User: The target is a DUF6023 family protein from Streptomyces.

Target sequence: MREALGTETIDDRDPLFVEAGVERVGDGIHARPELAPGAEYEVVVACAGKGRVRLSIGGEPTGRGVRCDGVPTTRRASGSRQAMEIDATGEAGAAGMVGWRVSKVKK

Starting minibinder: MTKEELRQVAIILEVEGPPGDVELLVIFAAKEFTDEDRKEFERLQKRFAKFGFVVTATFKDNRISSIRRVRQ

The two are predicted to dock like this:
């Protein structure tokens, strides 16, 4: 008796997902998601390669930026009527790939 | 881009649902964007669209320079 090859369930179950992307560090991240006012969001950024990217969210710098070592940096931010500005710009000598994910936080 | 760099960035792109982000990253990492890669990218775009996602890409020097997936 041949076993079933498994149940293929295509599950559209990330209702919290907003967007994600990947860019080359030389181009940087310049994302402008429109987020619900008053809702909380999680922004995850990771960079792989060499150097560091400067990260700002909502126009505010995020401390020391993100090292290009593959370790994600996570920040919380609130939506507003203005699109959220997510910018990550490579510092001098930085190279590689940088990516981001925006997800809504359940309260 | 090396395999390890792809894997590290893929961690931030992990999503549930129609899983295509890894395939998108494979296309992103290709040394040359072939006609077969274009067909695969378009198929992924259509698959994501069935689940309410818009996938876009920019191209430079016959390679994808960025990929973005956004909920419609």
């Amino acid at each position: 008796m041949r076993e079933a090859l498994g149940t293929e369930t295509i599950d559209d179950r990330d209702p919290l997902f907003v967007e994600a992307g990947v860019e080359r560090v030389g181009d940087g991240i310049h994302a402008r998601p429109e987020l619900a006012p008053g809702a909380e969001y999680e922004v995850v950024v990771a960079c792989a390669g060499k150097g560091r990217v400067r990260l700002s969210i909502g126009g505010e710098p995020t401390g020391r930026g993100v090292r290009c070592d593959g370790v994600p940096t996570t920040r919380r931010a609130s939506g507003s009527r203005q699109a959220m500005e997510i910018d990550a710009t490579g510092e001098a000598g930085a190279a590689g790939m940088v990516g981001w994910r925006v997800s809504k936080v359940k309260k | 881009m090396t395999k390890e760099e792809l894997r590290q960035v893929a961690i931030i792109l992990e999503v549930e649902g129609p899983p295509g982000d890894v395939e998108l990253l494979v296309i992103f990492a290709a040394k040359e964007f072939t006609d077969e890669d274009r067909k695969e990218f378009e198929r992924l775009q259509k698959r994501f669209a069935k689940f309410g996602f818009v996938v876009t890409a920019t191209f430079k020097d016959n390679r994808i320079s960025s990929i973005r997936r956004v909920r419609q």

All structures and binding outcomes here come from computational prediction, not from experimental measurement.

What does P18K/F53Y do to the binder?

Reply: It is predicted to be neutral, so the starting design remains the incumbent. Loop residue Pro18 only grazes target Ile10 and Asp11, and lysine finds no lasting partner. On strand 1, tyrosine keeps phenylalanine's packing against target Phe17, as suits a similar ring.

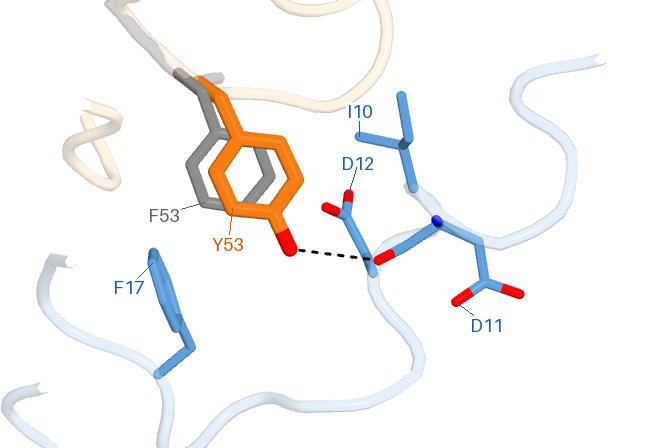
F53Y near target Ile10, Asp11, Asp12 and Phe17, with the old side chain gray, the new one orange and target residues blue. Throughout, dashed lines are the polar contacts of just the one model drawn; the description keeps to bonds found in a majority of the models.

User: What about I64K/I67S?

Reply: That is a large predicted loss, with no reliable placement on the target. Both isoleucines lie on strand 2, whose backbone hydrogen-bonds there to target Arg24 and Val22. Polar residues could make those bonds too, so the branched, nonpolar side chains may serve to hold the strand in shape.

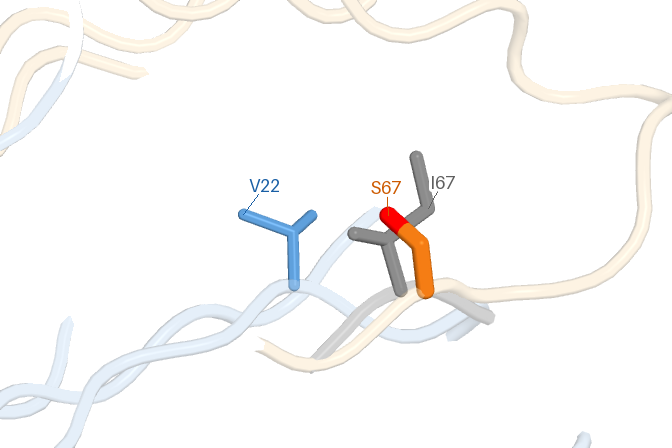
I67S beside target Val22.

User: And M1K/E5R/I12K/L13M?

Reply: The predicted effect is strongly negative, and the binding mode becomes uncertain. Originally, Met1 touches target Met97, while on helix 1 Glu5 meets target Ala48, Leu13 meets target Ala20 and Gly21, and Ile12 covers target Val44, Ala46, Gly99 and Trp100. Lysine seems ill suited to that nonpolar patch, though no mutation is tested alone.

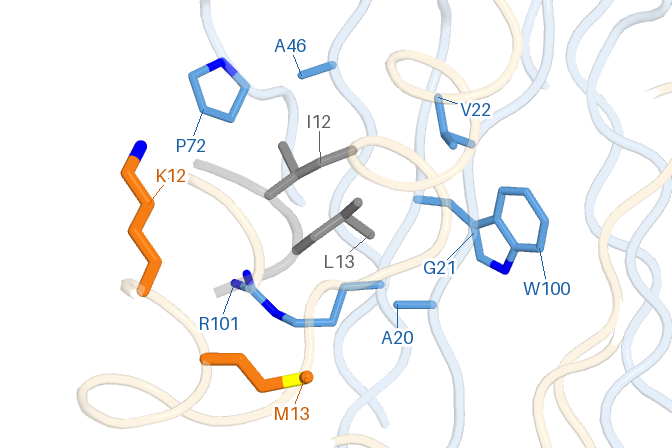
I12K/L13M overlaid on the incumbent's pose, near target Ala20, Ala46 and Trp100.

User: How does L25K/F28Q/F51L/R69L fare?

Reply: It is computed to be unfavorable, with no dependable pose. On helix 2, Leu25 and Phe28 cover target Val22, and Phe28 also reaches target Met97, so polar replacements plausibly weaken a hydrophobic contact. Also replaced are helix 3's Phe51, against target Ile10 and Asp12, and strand 2's Arg69, against target Phe17.

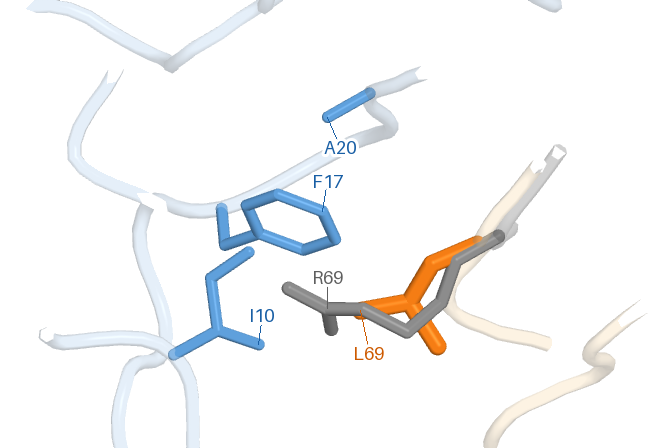
R69L with target Ile10, Phe17 and Ala20.

User: What happens with V9E/L25A/F28Y/F51I?

Reply: This mutant is a predicted loss, and its placement is unresolved. Val9, on helix 1, shares target Val22 with Leu25 and Phe28. Adding a charge, shortening the leucine and giving the ring a hydroxyl could each disturb that cluster, and the change at 51 cannot be separated from them.

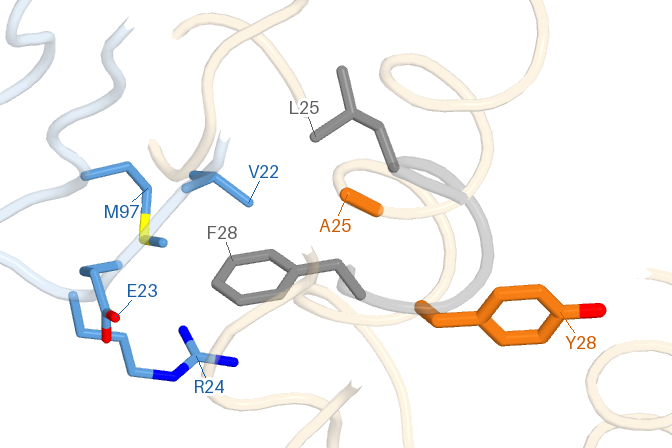
F28Y/L25A superimposed on the incumbent's pose, by target Val22, Arg24 and Met97.

User: And F28L/R71G?

Reply: It is predicted to be deleterious, without a trustworthy pose. Leucine offers less surface than Phe28 to target Val22, Arg24 and Met97. At the end of strand 2, glycine removes the arginine side chain that hydrogen-bonds to the backbone of target Asp14 and Phe17. Either could matter.

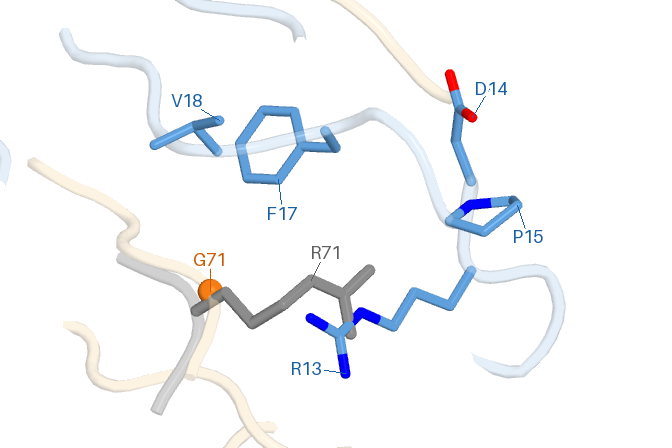
R71G near target Asp14, Phe17 and Val18.

User: What of V9H/I12Y/F51M/V70R?

Reply: It is computed to be highly unfavorable, and no clear binding mode emerges. Bulkier, more polar rings at 9 and 12 may fit poorly where valine and isoleucine lie against the target's sheet. Strand 2's Val70, which touches target Glu19, changes along with Phe51, so the cause stays open.

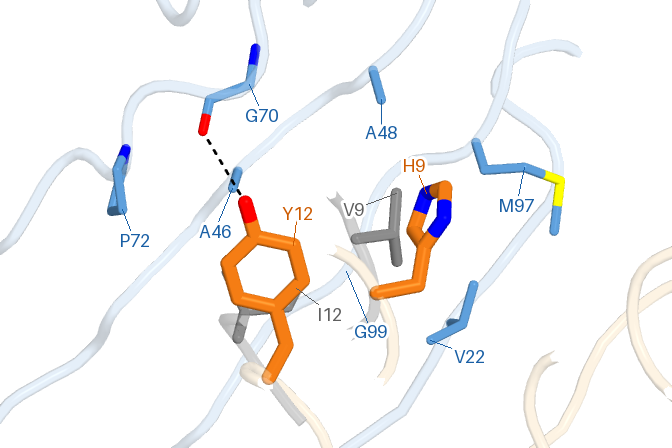
I12Y/V9H facing target Val22, Ala46, Met97 and Gly99.

User: How about E5R/E16V/F51K/F53Y?

Reply: This is a large predicted gain and becomes the incumbent. The binder shifts. On helix 1, Glu16 only brushed target Arg13 and Asp14, whereas valine packs on target Ala20, Val22 and Gly99, a good match for a nonpolar side chain. Tyr53 keeps target Phe17 and hydrogen-bonds to the backbone of target Asp11, while Lys51 lies against the acidic target Asp12. Arg5 moves from target Ala48 to Met97, despite the like charge of nearby target Arg24. F53Y also appeared in the neutral mutant, so it probably cannot explain the gain alone.

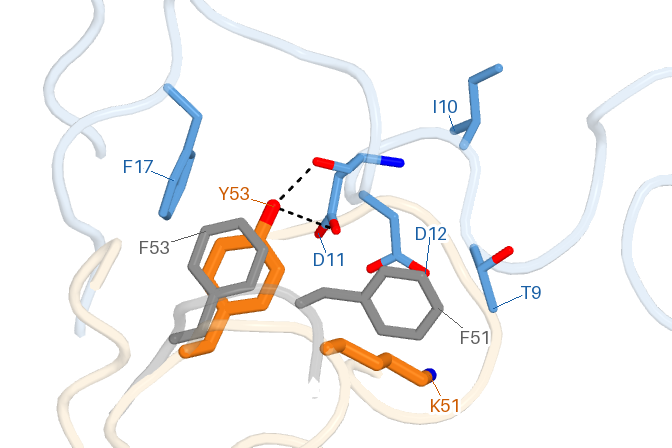
F53Y/F51K with target Ile10, Asp11, Asp12 and Phe17.

User: What does A30V/R69S do from there?

Reply: The predicted effect is negative. Loop residue Ala30 touches target Met97, but valine does not. Ser69 keeps the backbone pairing with target Ala20 yet lacks arginine's salt bridge to target Asp11 and its packing on target Phe17, probably because serine is too short. The pose also shifts.

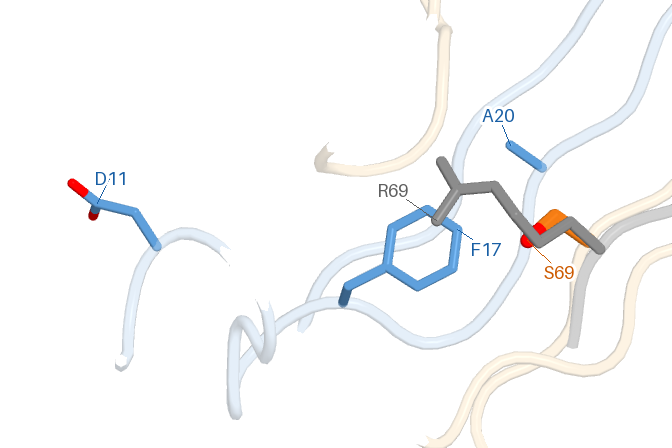
R69S near target Asp11, Phe17 and Ala20.

User: And K51L/Y53F/R69V/V70S?

Reply: It comes out as a predicted loss, with the binder repositioned. Leu51 leaves target Asp12, Phe53 lacks the hydroxyl that bonded to target Asp11, and Val69 forfeits the salt bridge. Packing on target Phe17 survives, as does position 70's contact with target Glu19. Together, the mutations may leave the acidic loop short of polar partners.

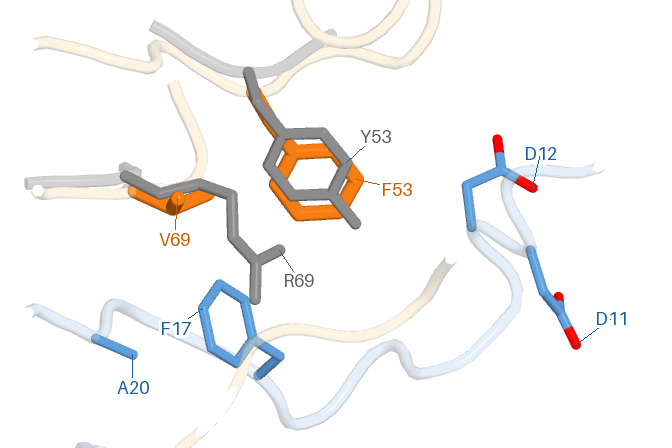
R69V/Y53F beside target Asp11, Asp12, Phe17 and Ala20.

User: What about A10E/L13N/V15L/V16F, all on helix 1?

Reply: It is predicted to be beneficial and takes over as the incumbent. Positions 10 and 13 have no stable target contact before or after, so polar residues are reasonable there. Leu15 meets target Ala46 in place of Val44 and Trp100, and Phe16 retains only target Ala20. Meanwhile, binder Leu25 and Phe28 gain packing on target Val22. The larger side chains may seat the helices better, but their own contacts do not explain the gain.

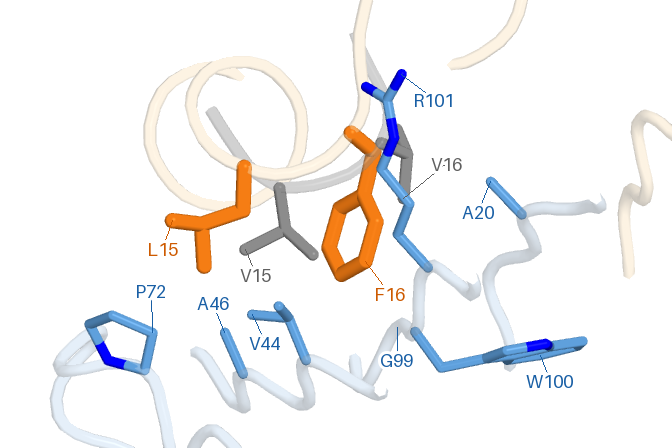
V15L/V16F over target Ala20, Val44, Ala46 and Trp100.

User: How does F16D/P18G/A29Q/I64Q compare?

Reply: It is predicted to be severely deleterious, with no credible pose. Aspartate puts a charge where Phe16 covers target Ala20, a likely mismatch. Ile64, bonded through its backbone to target Arg24, also turns polar. Pro18 and helix 2's Ala29 had little or no target contact to lose.

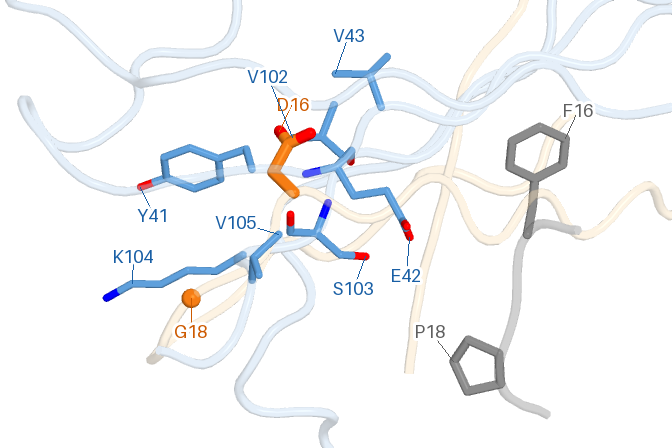
F16D/P18G laid onto the incumbent's pose, with target Tyr41, Val43 and Val102.

User: And P18G/R69V?

Reply: The pair is computed to be favorable, making it the incumbent. Gly18 lightly approaches the target loop around Ile10, and neighboring binder Pro19 now packs on target Phe17, perhaps thanks to glycine's flexibility. Val69, a good strand former, keeps the contacts with target Phe17 and Ala20, and by this stage Arg69 has no salt bridge to give up. Both mutations also occur in losing mutants, so context seems important.

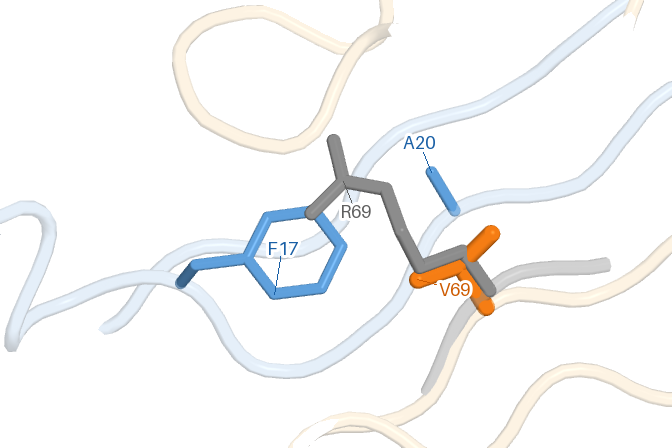
R69V next to target Phe17 and Ala20.

User: What is the effect of E23L/R71V?

Reply: It is a steep predicted loss. Position 23, on helix 2, has no lasting target contact either way. Val71 packs on target Phe17 and Val18 and keeps the backbone pairing, but cannot make arginine's hydrogen bond to the backbone of target Asp14. Binder Phe28 also loses target Glu23 and Arg24. With the R71G mutant, this suggests that arginine's polar reach matters, though neither isolates it.

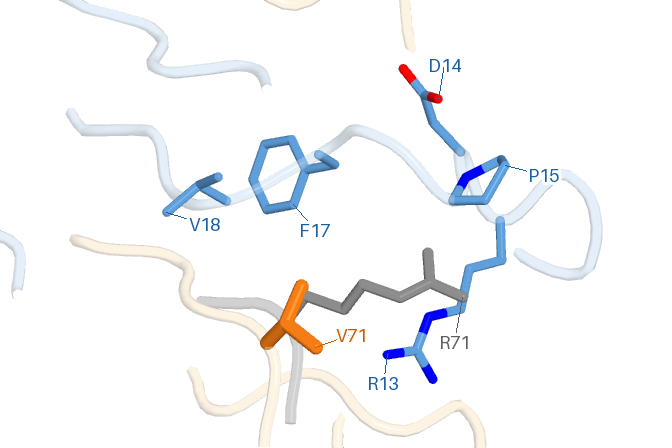
R71V with target Asp14, Phe17 and Val18.

User: What about Q8L/D21M/E36M/I64D?

Reply: The predicted effect is sharply negative, and the pose moves. On helix 1, Leu8 keeps glutamine's contacts with target Ala48 and Met97 and adds target Val22, but binder Ile11, Ile12 and Leu15 each lose a contact. Asp64 loses the backbone bond to target Arg24 despite their opposite charges, perhaps because aspartate suits strands poorly. Neither methionine, in the loop or helix 3, engages the target.

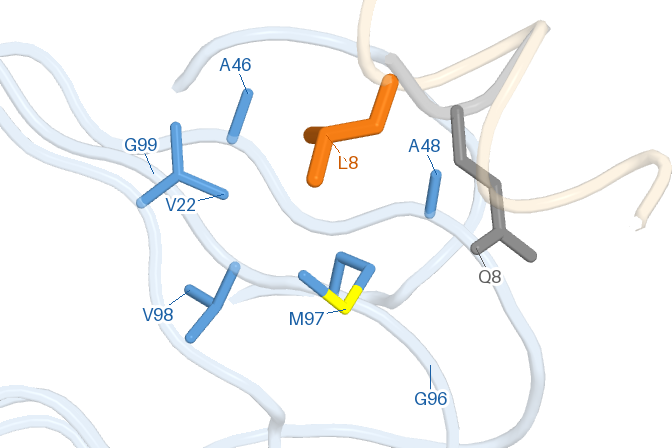
Q8L among target Val22, Ala48 and Met97.

User: And A29L/I64E/I67F/R68G?

Reply: It is computed to be very unfavorable, leaving the placement in doubt. Glycine removes Arg68's salt bridge to target Glu23 and its packing on target Trp100. Replacing Ile64 and Ile67 may further unsettle strand 2's pairing with the target, while Ala29 only skimmed target Met97.

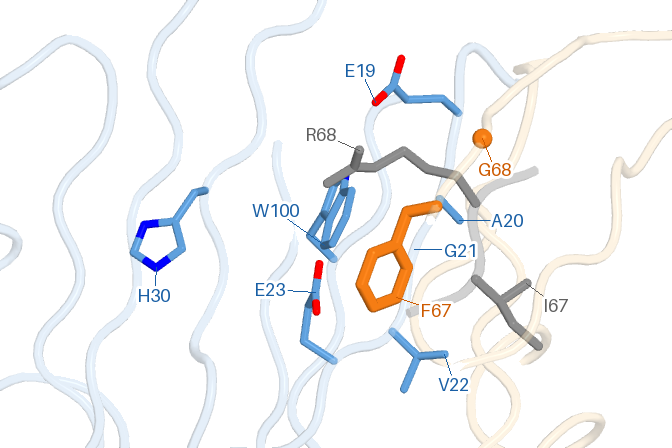
R68G/I67F overlaid on the incumbent's pose, near target Val22, Glu23 and Trp100.

User: How does Q8A/N13D/G18D/D37L do?

Reply: It gives a major predicted loss. Ala8 loses target Ala48 and hardly reaches target Met97, presumably being too small. Asp18 brings a negative charge near target Asp14, which may repel it. Positions 13 and 37, on helices 1 and 3, remain without stable target contacts.

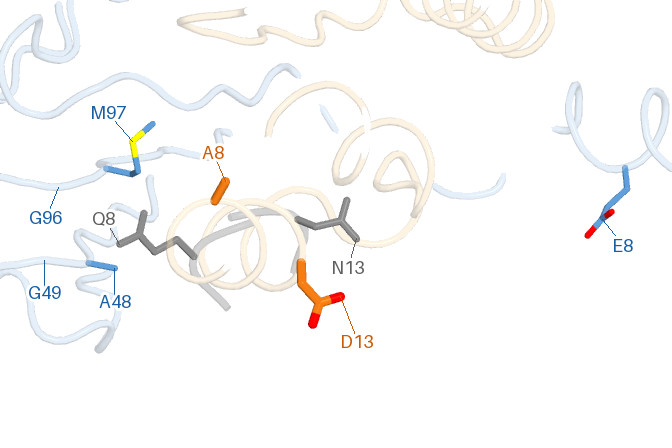
Q8A/N13D with target Glu8, Ala48 and Met97.

User: Which design is best overall, and what does this target want?

Reply: The best is the incumbent reached with P18G/R69V, a large predicted gain over the start, with a confidently modelled interface.

Final sequence: MTKERLRQVEIINELFGGPGDVELLVIFAAKEFTDEDRKEFERLQKRFAKKGYVVTATFKDNRISSIRVVRQ

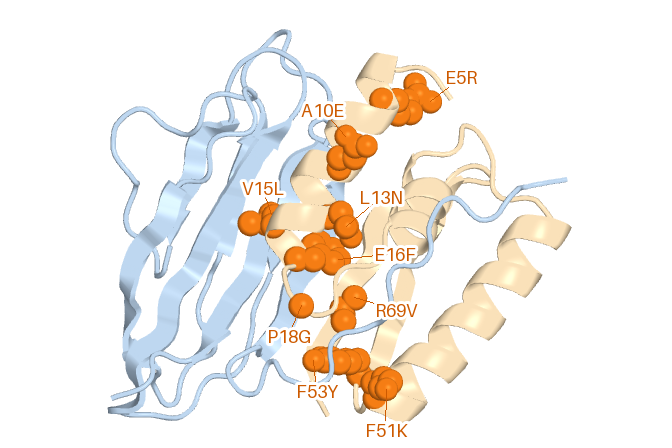
The final complex, with the target pale blue, the binder pale orange and side chains that differ from the start as orange spheres.

The predictions favor a binder strand paired with target Val18, Ala20 and Val22, carrying branched residues at 64, 67 and 69. Arg68 supplies a salt bridge to target Glu23, and Arg71 a hydrogen bond to the backbone of target Asp14.

Alongside it, they favor nonpolar side chains at binder positions 9, 11, 12, 15, 16, 25 and 28, covering the target surface around Ala20, Val22, Ala46, Ala48 and Met97, with Gln8 also reaching the last two. Near target Ile10 and Phe17, the preferred combination is Gly18, Pro19, Lys51 and Tyr53.

They disfavor charges within the nonpolar patch, polar replacements for Ile64, shortening Arg68 or Arg71, and an acid facing the target's acidic loop. Since every mutant combines several mutations, these preferences for individual positions remain inferences.